A nanobody against a TetR/AcrR family regulator from Empedobacter

The surface covered by this nanobody was mostly helical, a mixture of polar, charged and hydrophobic side chains, with a short loop at the start of the chain alongside. It belonged to our target, a TetR/AcrR family transcriptional regulator C-terminal domain-containing protein from Empedobacter.

The target sequence was: MINTKQLPEEKFKSLFKSQFSYFKQNPCFINIVLSDGLIDNSDEVKNAIQQLLQTNFIRFNSLIKGGQETGVFRTVIASEELVHIVMGTFRLQMLKWKLASFEFDVEVQGQKTMNSILALIKV

The starting nanobody was: QVQLVESGGGMVQPGGSLRLSCAASGFTSDDDVMSWVRRAPGKGPEWVSVILISDGSSSYADSVEGRFTISRDNAKNTLYLQMNSLKPEDTALYYCARDQLDEDSIKIYWGQGTQVTVSS

The predicted pose of the binder on its target:
Amino acid sequence: MINTKQLPEEKFKSLFKSQFSYFKQNPCFINIVLSDGLIDNSDEVKNAIQQLLQTNFIRFNSLIKGGQETGVFRTVIASEELVHIVMGTFRLQMLKWKLASFEFDVEVQGQKTMNSILALIKV
Amino acid sequence: QVQLVESGGGMVQPGGSLRLSCAASGFTSDDDVMSWVRRAPGKGPEWVSVILISDGSSSYADSVEGRFTISRDNAKNTLYLQMNSLKPEDTALYYCARDQLDEDSIKIYWGQGTQVTVSS
């Protein structure tokens, strides 16, 4: 759970920890994140994908924009574009985890990558 | 015990307006995302709009942008959808949903829905 008084850096880390922890405990849902080939299957799947994308977009955009407004994150790139980079990187971590037959700790490895992105966007 | 109860649906002529409400009870987190999803006759679900409870950031499906406004009143634990310039294709059962992040999970709660009918 993310506290609105946390520093933007800690919010970024905490939000990804929650996302990785969720999929670590529910790997059957990873196909929603990776389901480029499933979009035509059913309206239920399409709706779930759209809701997930919009839910994550709003959460990350609010966090990044808040960090830019408070001087913690750089402003040279619009928050919406940073969200695309962040969500794409997250998706890549999920894909790597699935291709490895879930054999590494995605929370540890994924968080390392997201912390590297955080280092790139910090002032 | 958590609960979501939608209200405000009804019958309206094209071009008219309605305001839907979703009363939430039993929720303790302010970092949730809430949404409106609709299901038209003979069709699957379609997301309509989402809002982040903490700061009001929101997004809309292309089909409703500019006509619908999502909002919330955190003091009343109530989510709203203001629907203007209604069209026959907006006819649907409208559901409120709440996406609550937990330490180890994401939990989604649904209301029972409220019917909106747009017809002459």
């Amino acid at each position: 759970m993310i506290n609105t008084k946390q520093l933007p850096e800690e919010k970024f880390k905490s939000l990804f920890k929650s996302q990785f922890s969720y999929f670590k405990q529910n790997p059957c849902f990873i196909n929603i994140v990776l389901s480029d080939g499933l979009i035509d299957n059913s309206d239920e799947v399409k709706n779930a994908i759209q809701q997930l994308l919009q839910t994550n977009f709003i959460r990350f955009n609010s966090l990044i924009k808040g960090g830019q407004e408070t001087g913690v994150f750089r402003t040279v790139i619009a928050s919406e574009e940073l969200v695309h980079i962040v969500m794409g990187t997250f998706r890549l971590q999920m894909l790597k985890w699935k291709l490895a037959s879930f054999e590494f700790d995605v929370e540890v490895q994924g968080q390392k990558t997201m912390n590297s992105i955080l280092a790139l966007i910090k002032v | 015990q958590v609960q979501l109860v939608e209200s405000g649906g009804g019958m309206v002529q094209p071009g008219g307006s309605l305001r839907l409400s979703c009363a939430a009870s039993g929720f303790t987190s302010d970092d949730d995302v809430m949404s409106w999803v609709r299901r038209a006759p003979g069709k699957g679900p379609e997301w309509v709009s989402v809002i982040l409870i903490s700061d009001g950031s929101s997004s809309y499906a292309d089909s409703v942008e500019g006509r619908f406004t999502i909002s919330r009143d955190n003091a009343k634990n109530t989510l709203y959808l203001q629907m203007n310039s209604l069209k026959p294709e907006d006819t649907a059962l409208y559901y409120c949903a709440r996406d609550q992040l937990d330490e180890d999970s994401i939990k989604i709660y649904w209301g029972q829905g409220t019917q909106v009918t747009v017809s002459s």

All structures and binding outcomes here were computed, and none was measured. Numbering is sequential along each chain, with no antibody scheme applied.

In the starting model, all three binding loops, CDR1, CDR2 and CDR3, reached the target, as did part of the framework. Each trial made one substitution in the best design so far, which I'll call the parent.

Trial 1. In the binder's CDR2, the substitution was serine 58 to glycine. The serine had only grazed the target's Ile58. For this variant, predicted binding was far worse, and the parent stayed. The model could not place the variant reliably; perhaps glycine made the backbone too flexible.

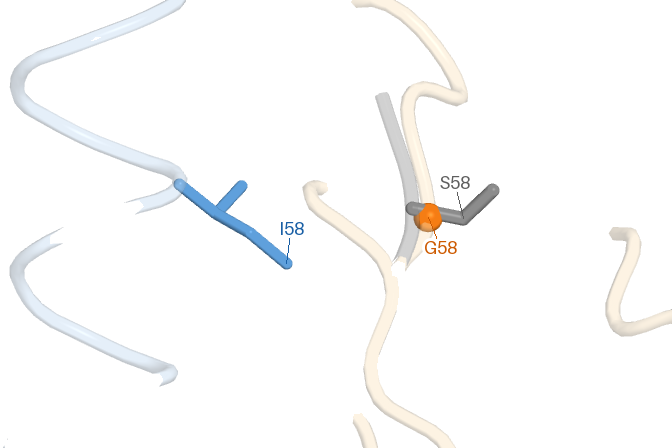
Serine 58 to glycine, laid onto the parent's pose near target Ile58, with the old residue gray, the new one orange and the target's residues blue. Each close-up shows one of several predicted models, with close polar atoms joined by dashes; some don't hold up in repeat predictions, and the text doesn't count them.

Trial 2. Also in CDR2 came serine 54 to glycine, at a position with no lasting contact with the target. With this glycine included, the binder was expected to fall far short of the parent. No dependable complex emerged. Lost contacts could not explain that, though the serine may have helped shape the loop.

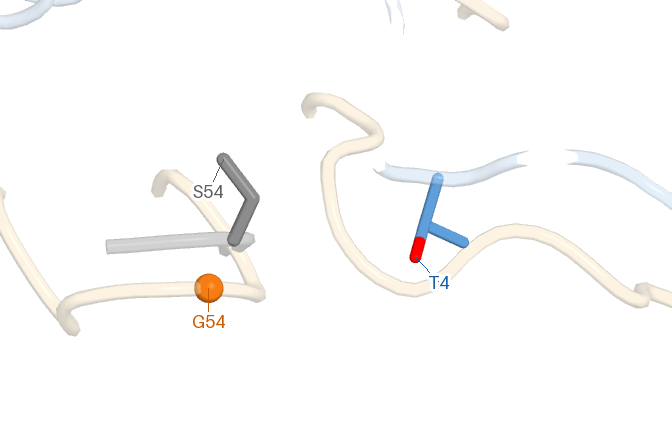
Serine 54 to glycine, with target Thr4.

Trial 3. The substitution was isoleucine 51 to tyrosine, where CDR2 had just brushed the target's Ile58. Taken alone, it gave a variant predicted to bind far less tightly than the parent. Its placement was uncertain, and I suspect the large ring disturbed the nanobody's own packing.

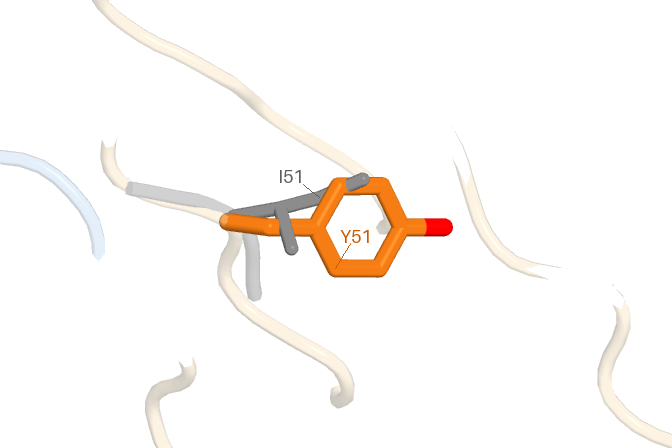
Isoleucine 51 to tyrosine, laid onto the parent's pose.

Trial 4. In CDR3, the substitution was aspartate 99 to serine. The aspartate had made a salt bridge and a backbone hydrogen bond with the target's Arg59. If I had to sum up the prediction in a word, it'd be worse. The new contacts were unclear, but a short, neutral side chain plausibly gave up a useful attraction to the arginine.

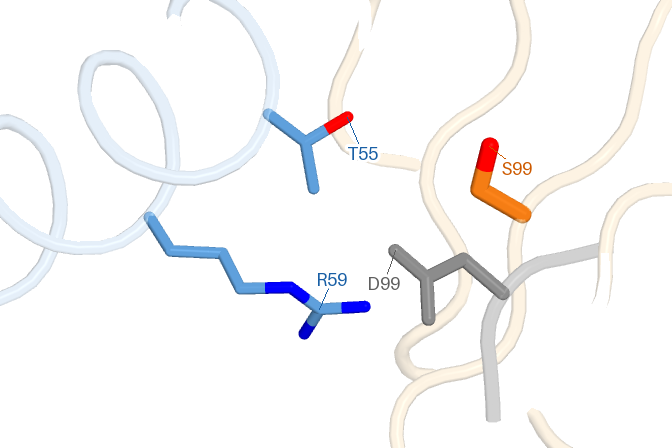
Aspartate 99 to serine, with target Thr55 and Arg59.

Trial 5. Back in CDR2, valine 50 to glutamine replaced a side chain that had rested against the target's Ile58. For the glutamine variant, the modelled interface was far poorer, so the starting design remained the parent. No clear binding arrangement appeared. A longer, polar amide was probably a poor partner for the isoleucine's hydrocarbon surface.

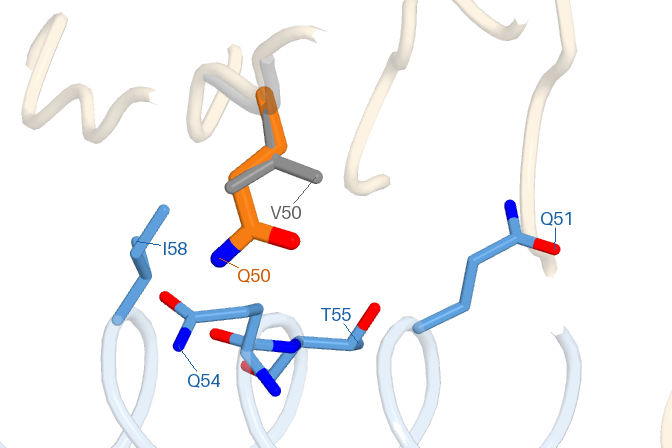
Valine 50 to glutamine, overlaid on the parent's pose with target Gln51, Gln54, Thr55 and Ile58.

Trial 6. The substitution was aspartate 102 to threonine, in CDR3, where the aspartate had lightly touched the target's Ser18. With threonine included, the binder was predicted to outbind the parent, and it became the new parent. Thr102 made a backbone hydrogen bond to Ser18. Nearby, the binder's Leu101 gained packing against target Leu15, and its Asp104 gained a backbone hydrogen bond to target Ser21. Removing a charge from this acidic loop may have let it settle closer.

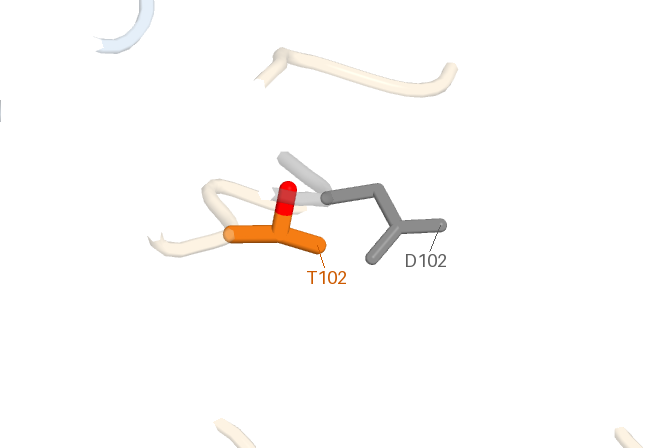
Aspartate 102 to threonine, in close-up.

Trial 7. In CDR1 came aspartate 32 to tyrosine. The aspartate had made only glancing contact with the target's Arg59. On its own, this substitution was expected to weaken binding greatly, and it was dropped. The variant had no trustworthy position on the target. Either the added bulk or the loss of negative charge near the arginine could have been responsible.

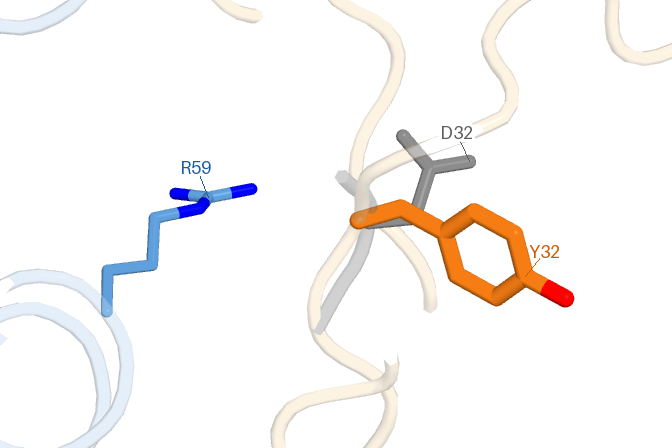
Aspartate 32 to tyrosine, overlaid on the parent's pose with target Arg59.

Trial 8. The substitution was serine 57 to arginine, in CDR2, where the serine had sat against the target's Ile58. In a word, the prediction was worse, and by a wide margin. No reliable contacts could be read. A long, positive side chain may have been crowded there, or repelled by the target's nearby Arg59.

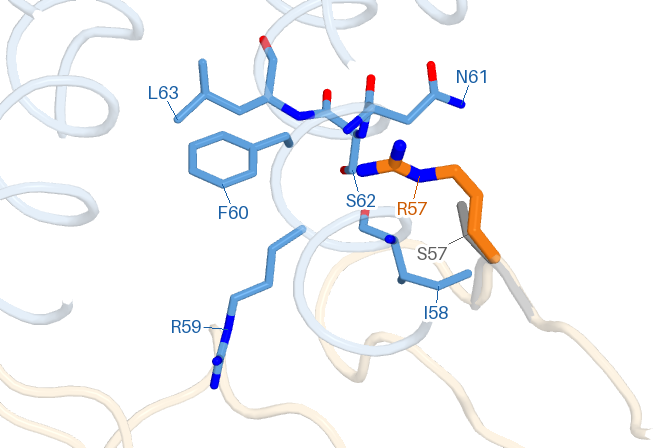
Serine 57 to arginine, overlaid on the parent's pose with target Ile58 through Leu63.

Trial 9. In CDR3 came aspartate 99 to glutamate. In this parent, the aspartate had packed against target Thr55 and held target Arg59 by a salt bridge and a backbone hydrogen bond. For the glutamate variant, predicted binding was better, and it was carried forward. Of those contacts, Glu99 kept only the hydrogen bond. The binder's Ser59 gained packing with target Gln54, and its Leu101 with target Arg59. Meanwhile, framework Arg39 lost its salt bridge to target Glu44, and framework Pro45 lost packing with target Glu44 and Asn47. The longer side chain may have favored a different seating of the whole nanobody.

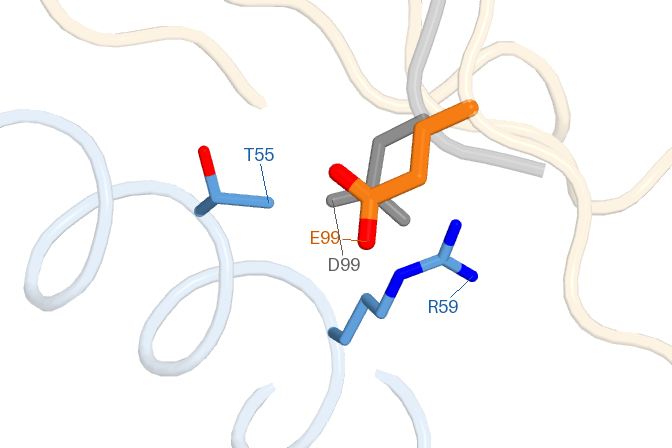
Aspartate 99 to glutamate, with target Thr55 and Arg59.

Trial 10. With Glu99 in place, the substitution was threonine 102 to aspartate. The threonine had made a backbone hydrogen bond to target Ser18. With aspartate included, the binder was expected to underperform the parent badly, so threonine stayed. Yet Asp102 kept that bond, and the binder's Glu103 added another to Ser18. The contacts did not explain the result, although both comparisons at this position favored threonine.

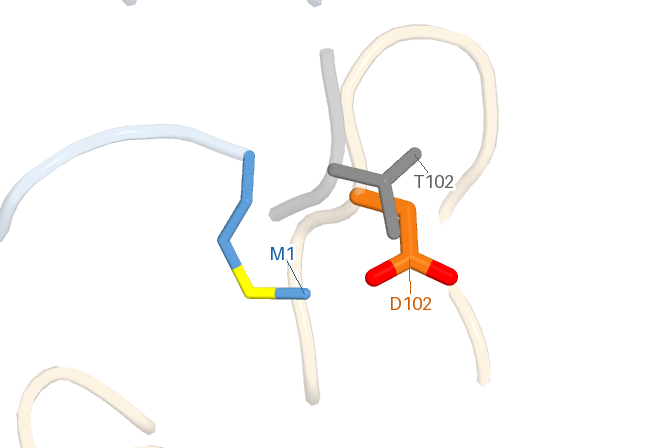
Threonine 102 to aspartate, with target Met1.

Trial 11. Next door, glutamate 103 to aspartate shortened a residue that had skimmed the target's Met1, Lys17 and Ser18. Taken alone, it was predicted to loosen binding, and it was not kept. Asp103 skimmed the same residues plus target Ser21. The binder's Leu101 gained packing with target Ser18, while its Ser59 lost packing with target Gln54. That exchange offered no clear explanation.

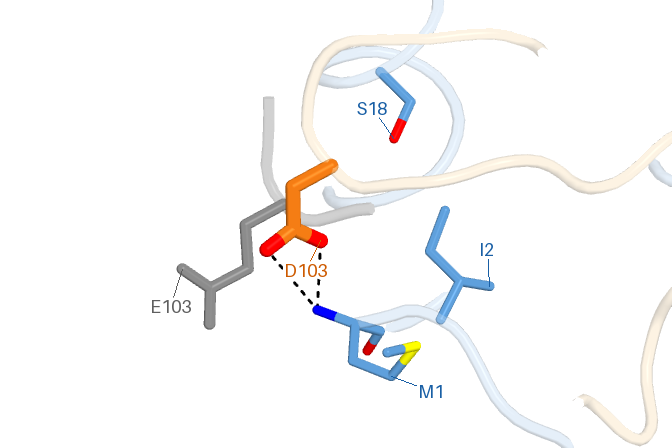
Glutamate 103 to aspartate, with target Met1, Ile2 and Ser18.

Trial 12. The substitution was glutamate 99 to leucine, replacing a residue linked to target Arg59 by a backbone hydrogen bond. If I had to sum up the computed outcome, it'd be much worse. The model found no convincing fit. As with serine, the missing negative charge may have mattered, even though Glu99 had shown no salt bridge.

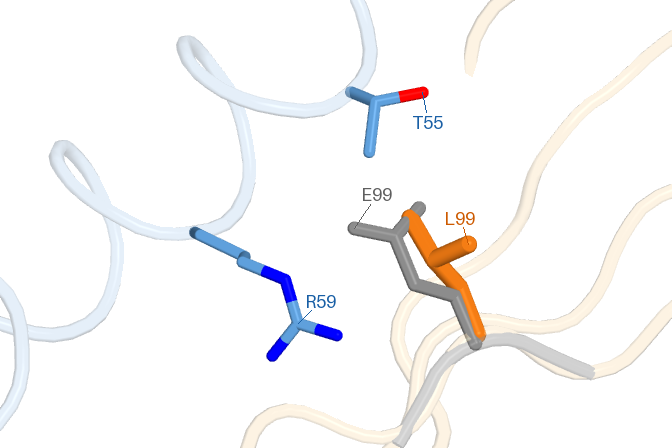
Glutamate 99 to leucine, overlaid on the parent's pose with target Thr55 and Arg59.

Trial 13. In CDR1 came valine 33 to tyrosine. The valine had nestled against the target's Thr55 and Arg59. For the tyrosine variant, modelled binding was far weaker, and valine stayed. The complex was poorly defined; a space that suited a compact valine probably could not take an aromatic ring.

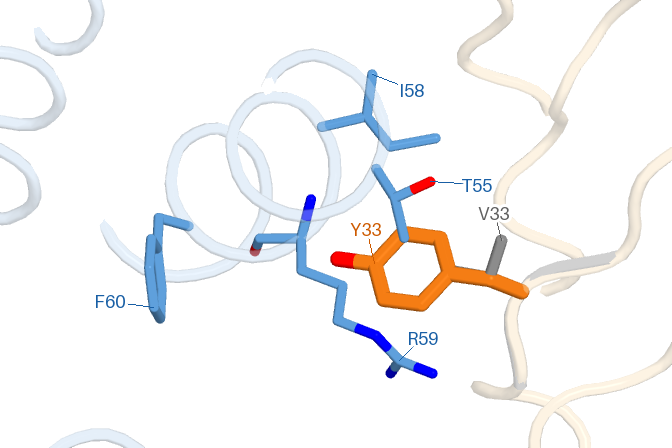
Valine 33 to tyrosine, overlaid on the parent's pose with target Thr55, Ile58, Arg59 and Phe60.

Trial 14. The substitution was aspartate 55 to threonine, in CDR2, where the aspartate had formed a hydrogen bond with target Ser62. Carrying this threonine, the binder was predicted to trail far behind the parent. Its contacts could not be assigned with confidence. Threonine can form hydrogen bonds too, but it may have lacked the carboxylate's reach or geometry.

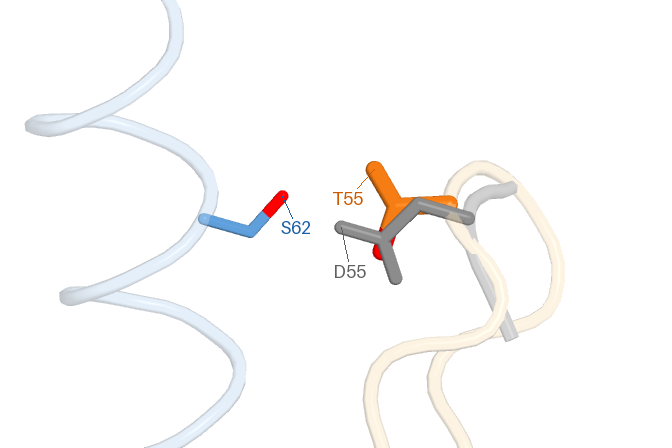
Aspartate 55 to threonine, with target Ser62.

Trial 15. In CDR3 came leucine 101 to isoleucine. The leucine had lain against the target's Ile2, Leu15 and Arg59. By itself, the substitution was expected to make binding far less tight, and leucine stayed. No secure placement emerged. These side chains are isomers, so shape was the likely issue: isoleucine branches closer to the backbone.

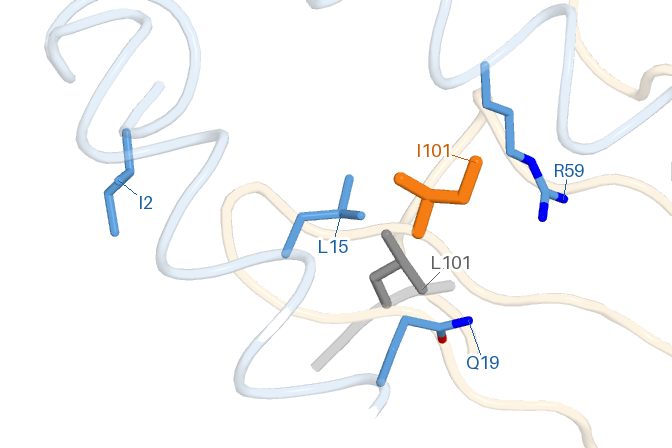
Leucine 101 to isoleucine, with target Ile2, Leu15, Gln19 and Arg59.

Trial 16. The substitution was glutamate 99 to phenylalanine, again at the backbone hydrogen bond to target Arg59. My short summary of the prediction would be far worse, and glutamate remained. Where the variant sat was uncertain. Like leucine, phenylalanine offered the arginine no opposite charge, and its bulk may have added to the cost.

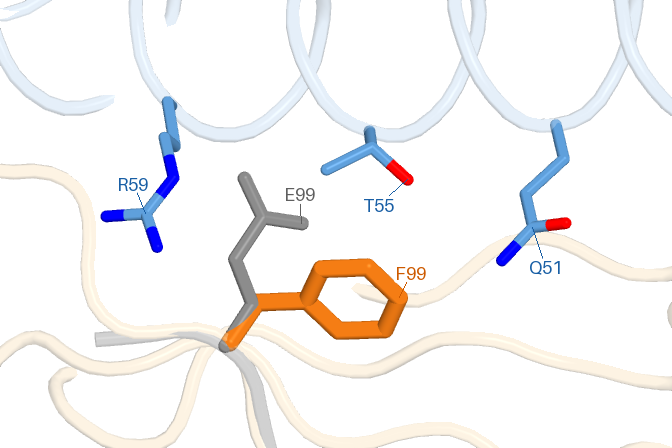
Glutamate 99 to phenylalanine, overlaid on the parent's pose with target Gln51, Thr55 and Arg59.

Trial 17. Further along CDR3 came isoleucine 108 to lysine. The isoleucine had made no consistent contact with the target. For the lysine variant, the predicted interface was better, and it became the parent. Lys108 only grazed target Gln51, while the binder's Asp31 gained a salt bridge to target Lys11 and lost a backbone hydrogen bond to target Arg59. The benefit may have been indirect, perhaps from offsetting CDR3's negative charge.

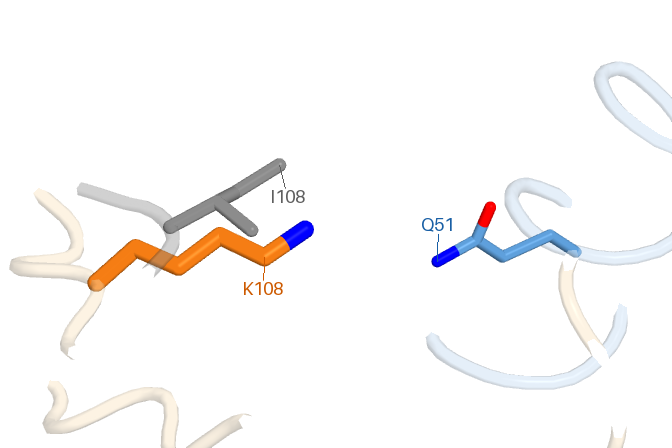
Isoleucine 108 to lysine, with target Gln51.

That variant was the best of the series. It differed from the start by carrying Glu99, Thr102 and Lys108, and it was predicted to bind far better, although confidence in its modelled interface was only moderate.

Its sequence was: QVQLVESGGGMVQPGGSLRLSCAASGFTSDDDVMSWVRRAPGKGPEWVSVILISDGSSSYADSVEGRFTISRDNAKNTLYLQMNSLKPEDTALYYCAREQLTEDSIKKYWGQGTQVTVSS

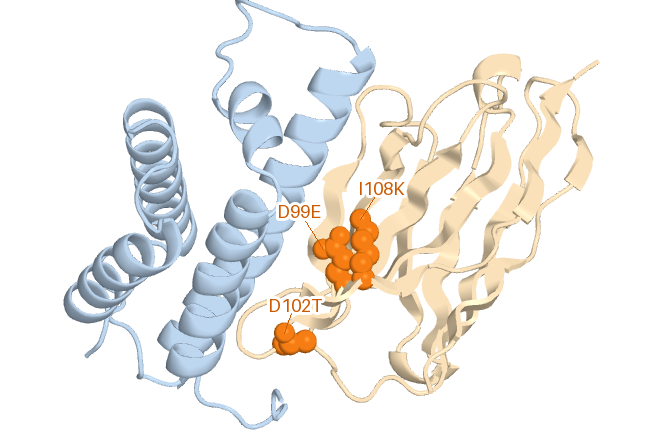
The final complex, with the target pale blue, the binder pale orange and the side chains that differ from the start as orange spheres.

So what did this target want from a binder? The predictions favored modestly sized side chains against the helix bearing its Thr55, Ile58 and Arg59. The binder's Val33 met Thr55 and Arg59, while its Val50, Leu52 and Ser57 gathered around Ile58. Framework Trp47, never varied, covered target Gln50, Gln51 and Gln54. Polar links surrounded this packing, joining the binder's Asp55, Ser59, Asp62 and Asp31 to the target's Ser62, Gln54, Gln50 and Lys11, respectively.

In CDR3, the predictions favored an acid at 99, preferably glutamate, beside target Arg59, and leucine at 101 against target Ile2, Ser14 and Leu15. They also preferred threonine at 102, glutamate at 103 and lysine at 108, for less certain reasons. They argued against tyrosine at binder positions 32, 33 or 51, long polar side chains at 50 or 57, threonine at 55, isoleucine at 101 and uncharged residues at 99. Glycine at 54 or 58 was disfavored too, even though those positions had hardly met the target.